Mutations in a minibinder against a Poribacteria HEAT repeat protein

The target is a HEAT repeat domain-containing protein from Poribacteria bacterium, or possibly one domain of it.

Target sequence: MMKSISCILLVCPLSLMGYVEEKQVERLTRDLQDENEDIRWNAVEVLGQIGSVDAVPALIQVLQDENEDVRWNATKALRKIGTPEALKAIEEYQSQQ

Starting binder sequence: SRNRKRSRIMEKFFEAAQEVIQEALANGEVDEETIDKKLEEAAEEVFAEVNEEDGEGDGDGEDDEEVYPFIQSNISNYASSVKDIREVLEKLQ

Backbone model:
């Protein structure tokens, strides 16, 4: 039975890595709503590193965060992801400043 | 700025963690305690690397203390994901 598990992992390691990343994105997206600004800052940072297109709408909302460091990190993350939606949101945000 | 150093630490840890997880999954290592240990070792290496790079002109270790809880949280998430994988694979036997 353990041999079957090893064969699955050898055949589809990229699919399992996708699962790990998906769970990470789910947790981090919830963390964007945390009371603690440092937790929000960390979530923004890691979502930008992953480059999750799925997180872009949530990161755009973070551009309105009360904390300046969190807002700064959200612009950095959105630029790193770099989709047209993300870049447009940064431009609109900066025009309002 | 302190945000820049925090970002460097988190970026390097993310890269190291991805390698640890990819290698573990490729080798069939779905033991969460082993993953936790390897990720802790990777974090220690990242802290040492960043502090060495900044040695001249930066002797402040406060950035490590500020980011370490987030490192621990990320390690726990990876370990939990590995446990989920192990439990699913056990059901397929």
């Amino acid at each position: 039975m353990m041999k079957s598990i090893s064969c699955i992992l050898l055949v589809c390691p990229l699919s399992l890595m996708g699962y790990v990343e998906e769970k990470q994105v789910e947790r981090l997206t919830r963390d964007l709503q945390d009371e603690n600004e440092d937790i929000r800052w960390n979530a923004v940072e890691v979502l930008g590193q992953i480059g999750s297109v799925d997180a872009v709408p949530a990161l755009i909302q973070v551009l309105q965060d009360e904390n300046e460091d969190v807002r700064w990190n959200a612009t950095k993350a959105l630029r790193k992801i770099g989709t047209p939606e993300a870049l447009k949101a940064i431009e609109e945000y900066q025009s309002q400043q | 700025s302190r945000n820049r150093k925090r970002s460097r630490i988190m970026e390097k840890f993310f890269e190291a963690a991805q390698e640890v997880i990819q290698e573990a999954l490729a080798n069939g290592e779905v033991d969460e305690e082993t993953i936790d240990k390897k990720l802790e070792e990777a974090a220690e290496e990242v802290f040492a690397e960043v502090n060495e790079e900044d040695g001249e002109g930066d002797g402040d270790g406060e950035d490590d203390e500020e980011v370490y809880p987030f490192i621990q949280s990320n390690i726990s998430n990876y370990a939990s994901s590995v446990k989920d994988i192990r439990e699913v694979l056990e059901k397929l036997q």

All structures and binding effects here are model predictions, so experiments might show something different.

1. The first candidate carries p.Glu66Lys in the binder's helix 3, where the glutamate has no steady contact with the target. It ranks about level with the starting design, which remains the current lead. The lysine lies against target Asp38 and makes a backbone hydrogen bond with target Asn42, but binder Phe70 loses Asp38, so gains and losses may cancel.

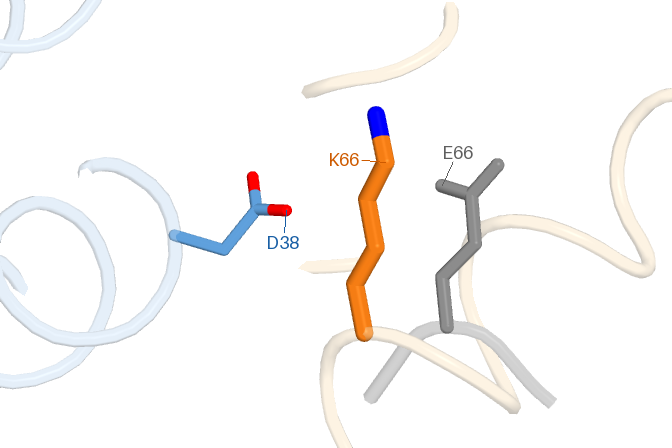
Binder p.Glu66Lys beside target Asp38, with the old side chain gray, the new one orange and the target blue. Only one of the repeated predictions is pictured each time, with dashes for its possible hydrogen bonds; the text follows the consensus of the predictions, so the two can differ.

2. Both mutations in p.Phe14Met + p.Leu25Trp fall in helix 1, where Phe14 touches target Gln49 and Ile50, and Leu25 touches target Leu16 and Met17. The pair ranks far worse than the current lead. Met14 meets target Val46 and Gln49, Trp25 meets target Leu9 and Leu16, and binder Ile21 loses target Val20. Both replacements are hydrophobic, which suggests a problem of shape at either site.

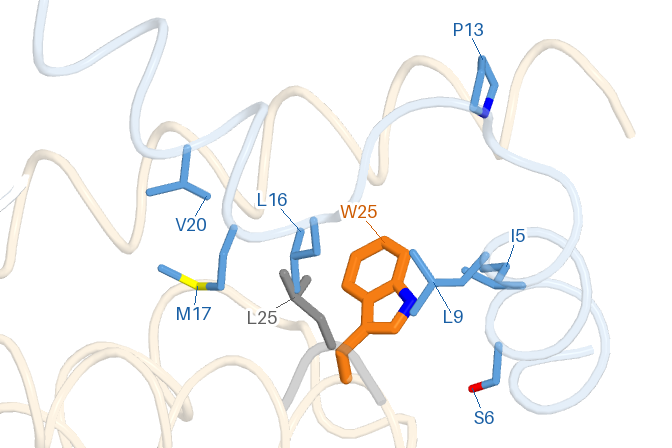
Binder p.Leu25Trp with target Leu9, Leu16, Met17 and Val20.

3. In p.Met10Tyr + p.Tyr78Lys, the helix 1 methionine rests against target Glu45, while the helix 3 tyrosine contacts target Val20 and hydrogen bonds to Gln24. Predicted binding is far weaker. The binder cannot be placed reliably, so its new contacts are unknown. A ring may crowd position 10, or lysine may be a poor partner for the nonpolar Val20.

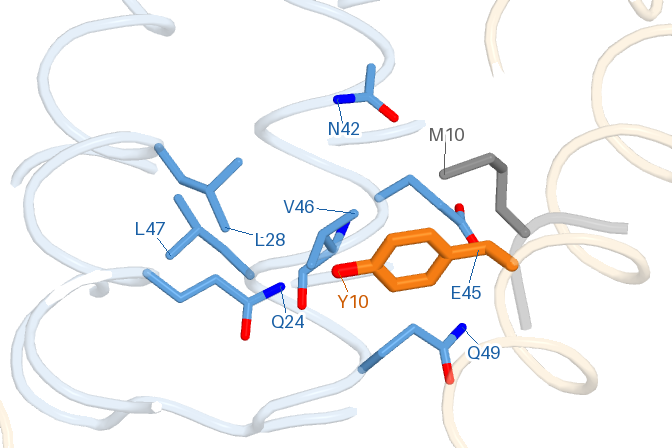
Binder p.Met10Tyr, laid onto the earlier pose, near target Asn42, Glu45 and Val46.

4. The mutations p.Asn3Asp + p.Phe70Pro replace a helix 1 asparagine that hydrogen bonds to target Asp69 and touches Trp72, and a helix 3 ring against target Asp38, Ile39 and Asn42. This candidate greatly underperforms in silico, and its pose is uncertain. Aspartate could repel target Asp69, and proline could disrupt the helix.

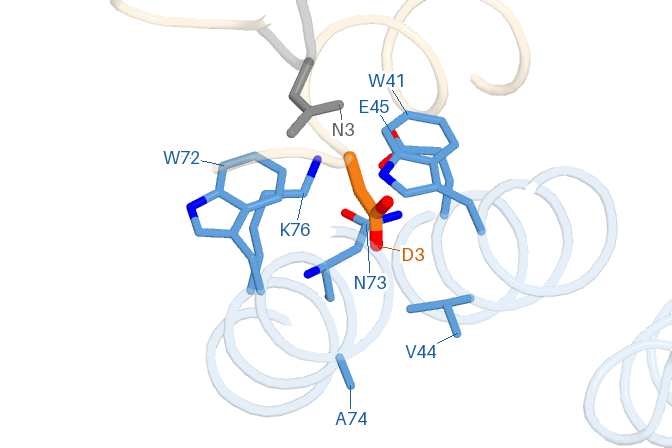
Binder p.Asn3Asp, laid onto the earlier pose, near target Trp41, Trp72 and Lys76.

5. With p.Ile21Glu + p.Ser81Thr, both old residues touch target Val20, from helices 1 and 3 respectively, and Ile21 also reaches target Met17. The result ranks far worse, with no dependable model of the complex. A charge against this hydrophobic patch is a plausible cause, though the branched threonine may also fit badly.

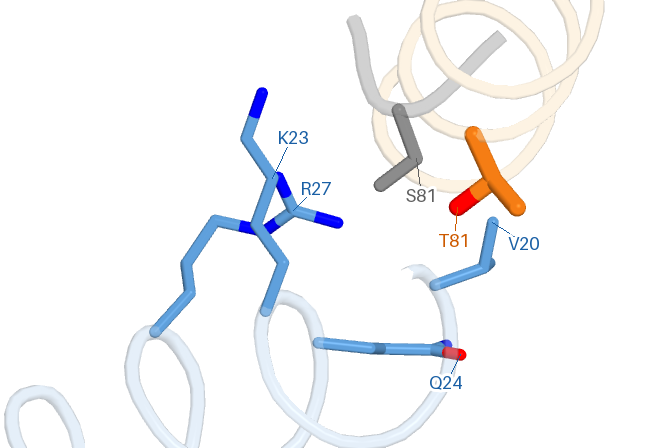
Binder p.Ser81Thr with target Val20, Lys23, Gln24 and Arg27.

6. Next, p.Phe14Asn + p.Glu90Ala changes the ring against target Gln49 and Ile50, along with a helix 3 glutamate that has no regular target partner. The candidate is expected to be a weaker binder. Asn14 keeps Gln49 but not Ile50, and binder Tyr78 and Asp84 lose their hydrogen bonds to the target. Reduced nonpolar contact at position 14 is the likelier cause, although it is not isolated.

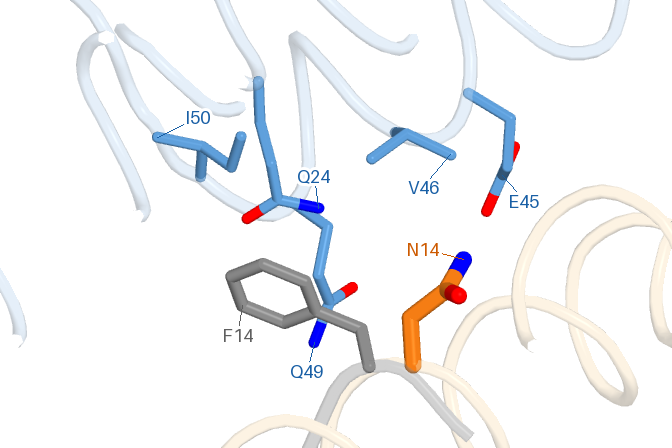
Binder p.Phe14Asn with target Val46, Gln49 and Ile50.

7. Early in helix 1, p.Arg6Phe + p.Ser7Glu replaces an arginine that forms a salt bridge with target Asp38 and lies on Trp41, and a serine that hydrogen bonds to target Glu45 and Lys76. Predicted binding is essentially unchanged. Phe6 still lies on Trp41 and Glu7 pairs with Lys76, so the new salt bridge may make up for the old.

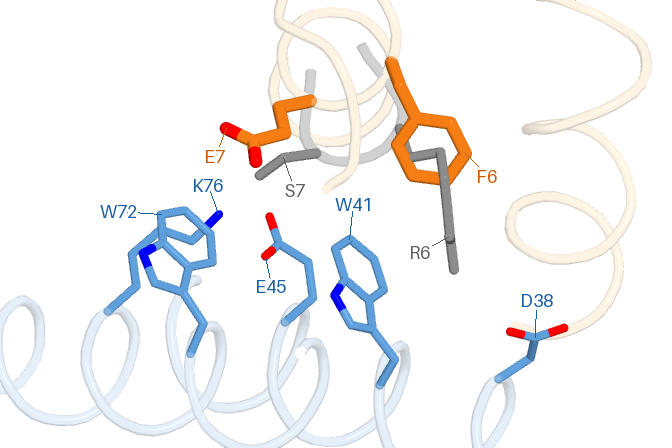
Binder p.Arg6Phe + p.Ser7Glu with target Asp38, Trp41, Glu45 and Lys76.

8. The single mutation p.Ser81Arg alters the small helix 3 residue facing target Val20. It is predicted to weaken binding greatly. The arginine reaches target Val20 and Gln24, but binder Phe14, Ile21 and Gln22 lose target Ile50, Val20 and Met17 respectively. The long side chain probably wedges helix 1 away from its hydrophobic partners.

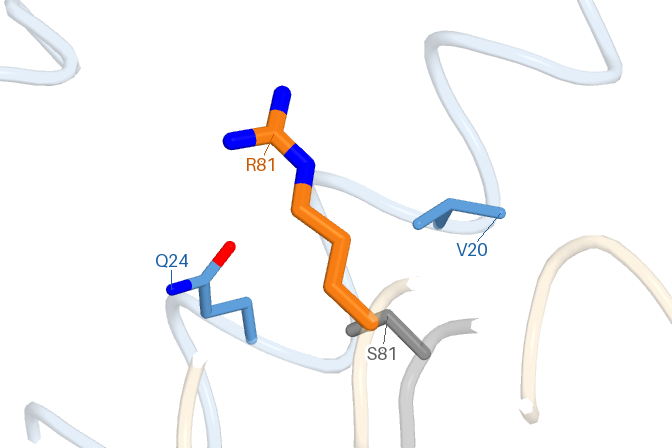
Binder p.Ser81Arg with target Val20 and Gln24, the old binder laid onto the new pose.

9. In p.Glu29Tyr + p.Phe70Val, the loop glutamate makes no lasting target contact, while Phe70 sits against target Asp38, Ile39 and Asn42. The candidate ranks worse. Tyr29 also finds no partner, and Val70 keeps Asp38 and Asn42 but loses Ile39, which points tentatively to the smaller side chain at position 70.

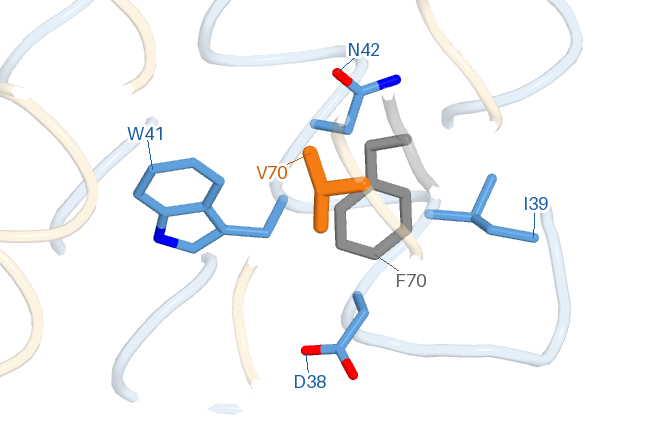
Binder p.Phe70Val with target Asp38, Ile39, Trp41 and Asn42.

10. The pair p.Leu25Lys + p.Gln93Glu changes the leucine on target Leu16 and Met17 and the binder's terminal residue, which has no steady contact. It underperforms by a wide margin in silico. No trustworthy pose emerges, but a charged lysine would seem ill suited to those nonpolar neighbours.

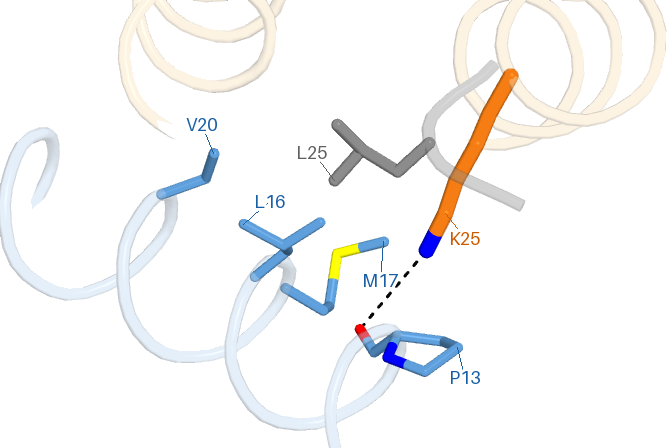
Binder p.Leu25Lys with target Pro13, Leu16, Met17 and Val20.

11. On its own, p.Met10Ile replaces the helix 1 methionine that touches target Glu45. The candidate outperforms the starting design in silico and becomes the current lead. Ile10 fits against target Asn42, Glu45 and Val46, and the pose shifts. Binder Phe14 gains target Val46 and binder Gln18 gains target Met17, while hydrogen bonds to target Asp69 and Lys76 disappear. A compact, branched hydrophobic residue probably seats more snugly on this target helix.

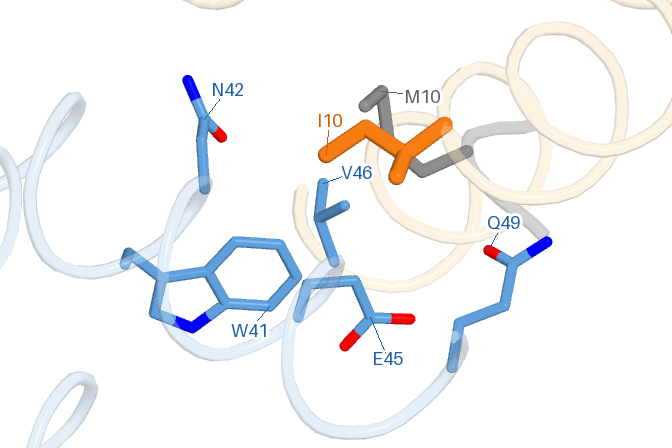
Binder p.Met10Ile with target Asn42, Glu45 and Val46.

12. With Ile10 carried forward, p.Glu15Asn changes a helix 1 residue that only grazes target Gln49. The ranking hardly moves, and the mutation is not kept. Asn15 has no steady contact, suggesting that this edge position contributes little.

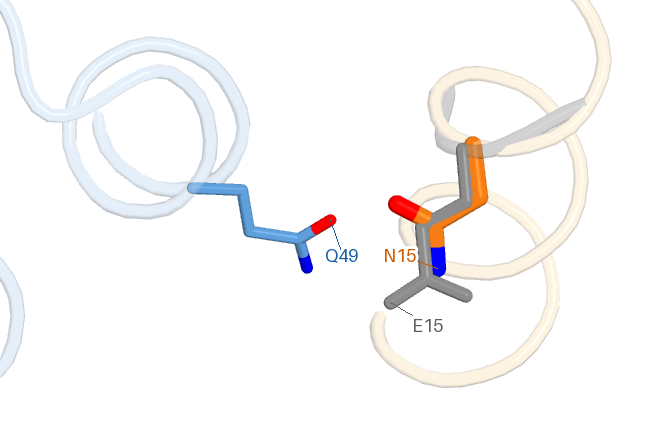
Binder p.Glu15Asn beside target Gln49.

13. In p.Ser7Leu + p.Asn77Asp, the serine hydrogen bonds to target Glu45, and the helix 3 asparagine lies against target Gln24 and Arg27. A far weaker binder is expected. Leu7 touches Glu45 without the hydrogen bond, and Asp77 gains a salt bridge to Arg27 but leaves Gln24. Covering a target carboxylate with leucine may be costly, though either mutation could be responsible.

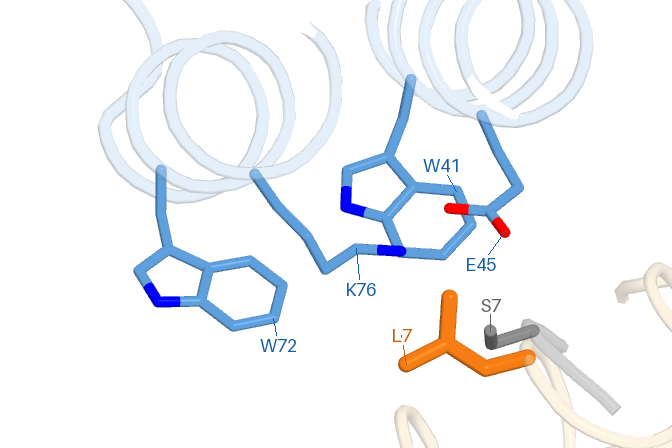
Binder p.Ser7Leu with target Trp41, Glu45, Trp72 and Lys76.

14. The mutation p.Phe70Thr replaces a ring that, in the current lead, contacts target Leu28, Asn42, Ala43 and Val46. The candidate ranks about the same, and Phe70 stays. Threonine touches only Asn42 but hydrogen bonds to it, which may offset the lost nonpolar contact.

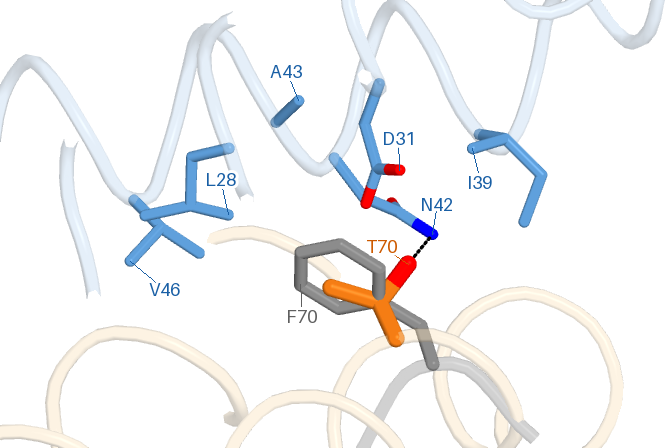
Binder p.Phe70Thr with target Leu28, Asn42, Ala43 and Val46.

15. At the same site, p.Phe70Val alone replaces the ring lying between target Leu28, Asn42, Ala43 and Val46. This is predicted to weaken binding. Valine retains only Asn42. It is close to threonine in size but lacks the hydroxyl, so it apparently gives up the ring's packing without a hydrogen bond in return.

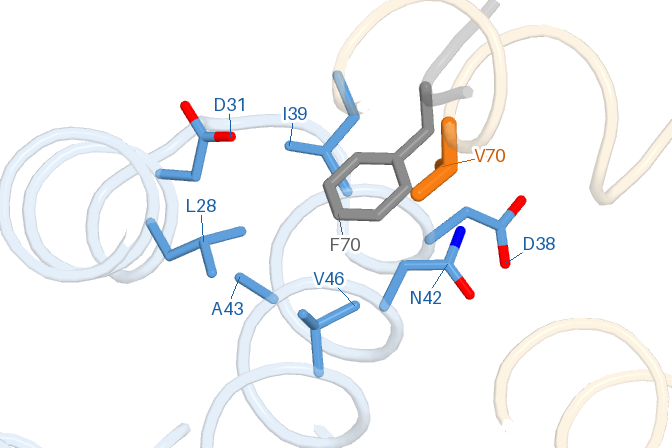
Binder p.Phe70Val with target Leu28, Ile39, Asn42 and Val46.

16. The candidate p.Ile10Thr + p.Leu92Lys alters the isoleucine against target Asn42, Glu45 and Val46, plus a leucine at the end of helix 3 with no stable target contact. It ranks worse than the current lead. Thr10 merely brushes its former partners, while Lys92 reaches target Leu10. Threonine may be too small and polar here, though the lysine's share is unknown.

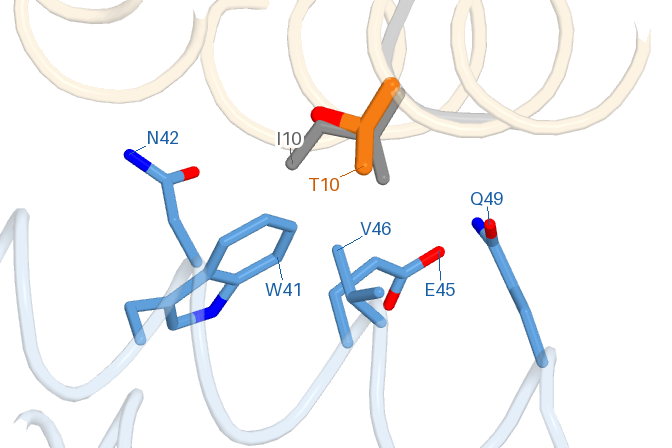
Binder p.Ile10Thr with target Asn42, Glu45, Val46 and Gln49.

17. In helix 3, p.Val67Asn changes a valine in light contact with target Asn42. The candidate underperforms in silico. Asn67 makes no steady contact, the pose shifts, and binder Ile10 and Phe14 lose target Asn42 and Val46 respectively. The valine may act indirectly, by helping to position the binder's helices.

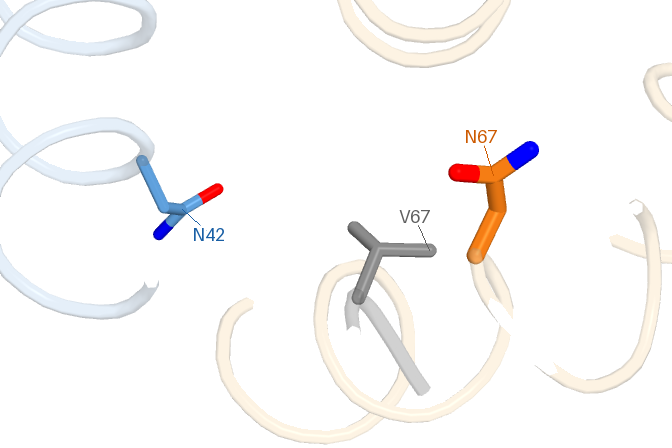
Binder p.Val67Asn beside target Asn42.

18. Also in helix 3, p.Ser80Gln + p.Val88Leu replaces a serine with no regular target partner and a valine that just reaches target Ile5. The pair ranks better and becomes the current lead. Neither new residue steadily touches the target, so contacts do not explain the gain. Both favor helices more than the residues they replace, which might stabilize the binder, but neither can be credited alone.

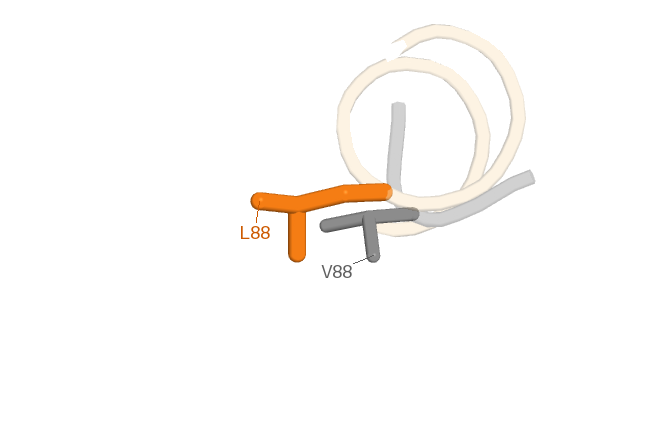
Binder p.Val88Leu, with no target residue close enough to draw.

The best design overall carries p.Met10Ile + p.Ser80Gln + p.Val88Leu. It ranks far better than the start, and its interface is predicted with confidence.

Final binder sequence: SRNRKRSRIIEKFFEAAQEVIQEALANGEVDEETIDKKLEEAAEEVFAEVNEEDGEGDGDGEDDEEVYPFIQSNISNYAQSVKDIRELLEKLQ

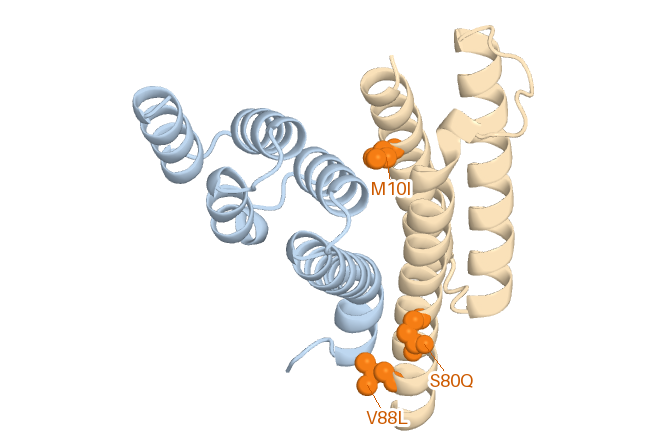
The final complex, with the target pale blue, the binder pale orange and the side chains that differ from the start as orange spheres.

The predictions favor a binder whose helices 1 and 3 cover two nonpolar areas of the target. Around target Val46, they favor a compact hydrophobic Ile10, with Phe14 and Phe70 alongside and Val67 in support. Position 70 also accepts a threonine that hydrogen bonds to target Asn42. Around target Leu16, Met17, Tyr19 and Val20, the preferred design keeps the nonpolar surfaces of binder Ile21, Leu25, Tyr78 and Ile85, with a small serine at 81.

Polar pairs complete the modelled interface: binder Arg2 and Arg6 with target Asp38, binder Ser7 with target Glu45, binder Asn74 and Asn77 with target Gln24, and binder Asp84 with target Tyr19. Gln80 and Leu88 are favored as a pair.

The predictions most clearly disfavor arginine at binder position 81, valine at 70 and asparagine at 67. Paired mutations argue less directly against charges at 21, 25 or 78, tryptophan at 25, proline at 70, tyrosine or threonine at 10, loss of the ring at 14, and Leu7 combined with Asp77.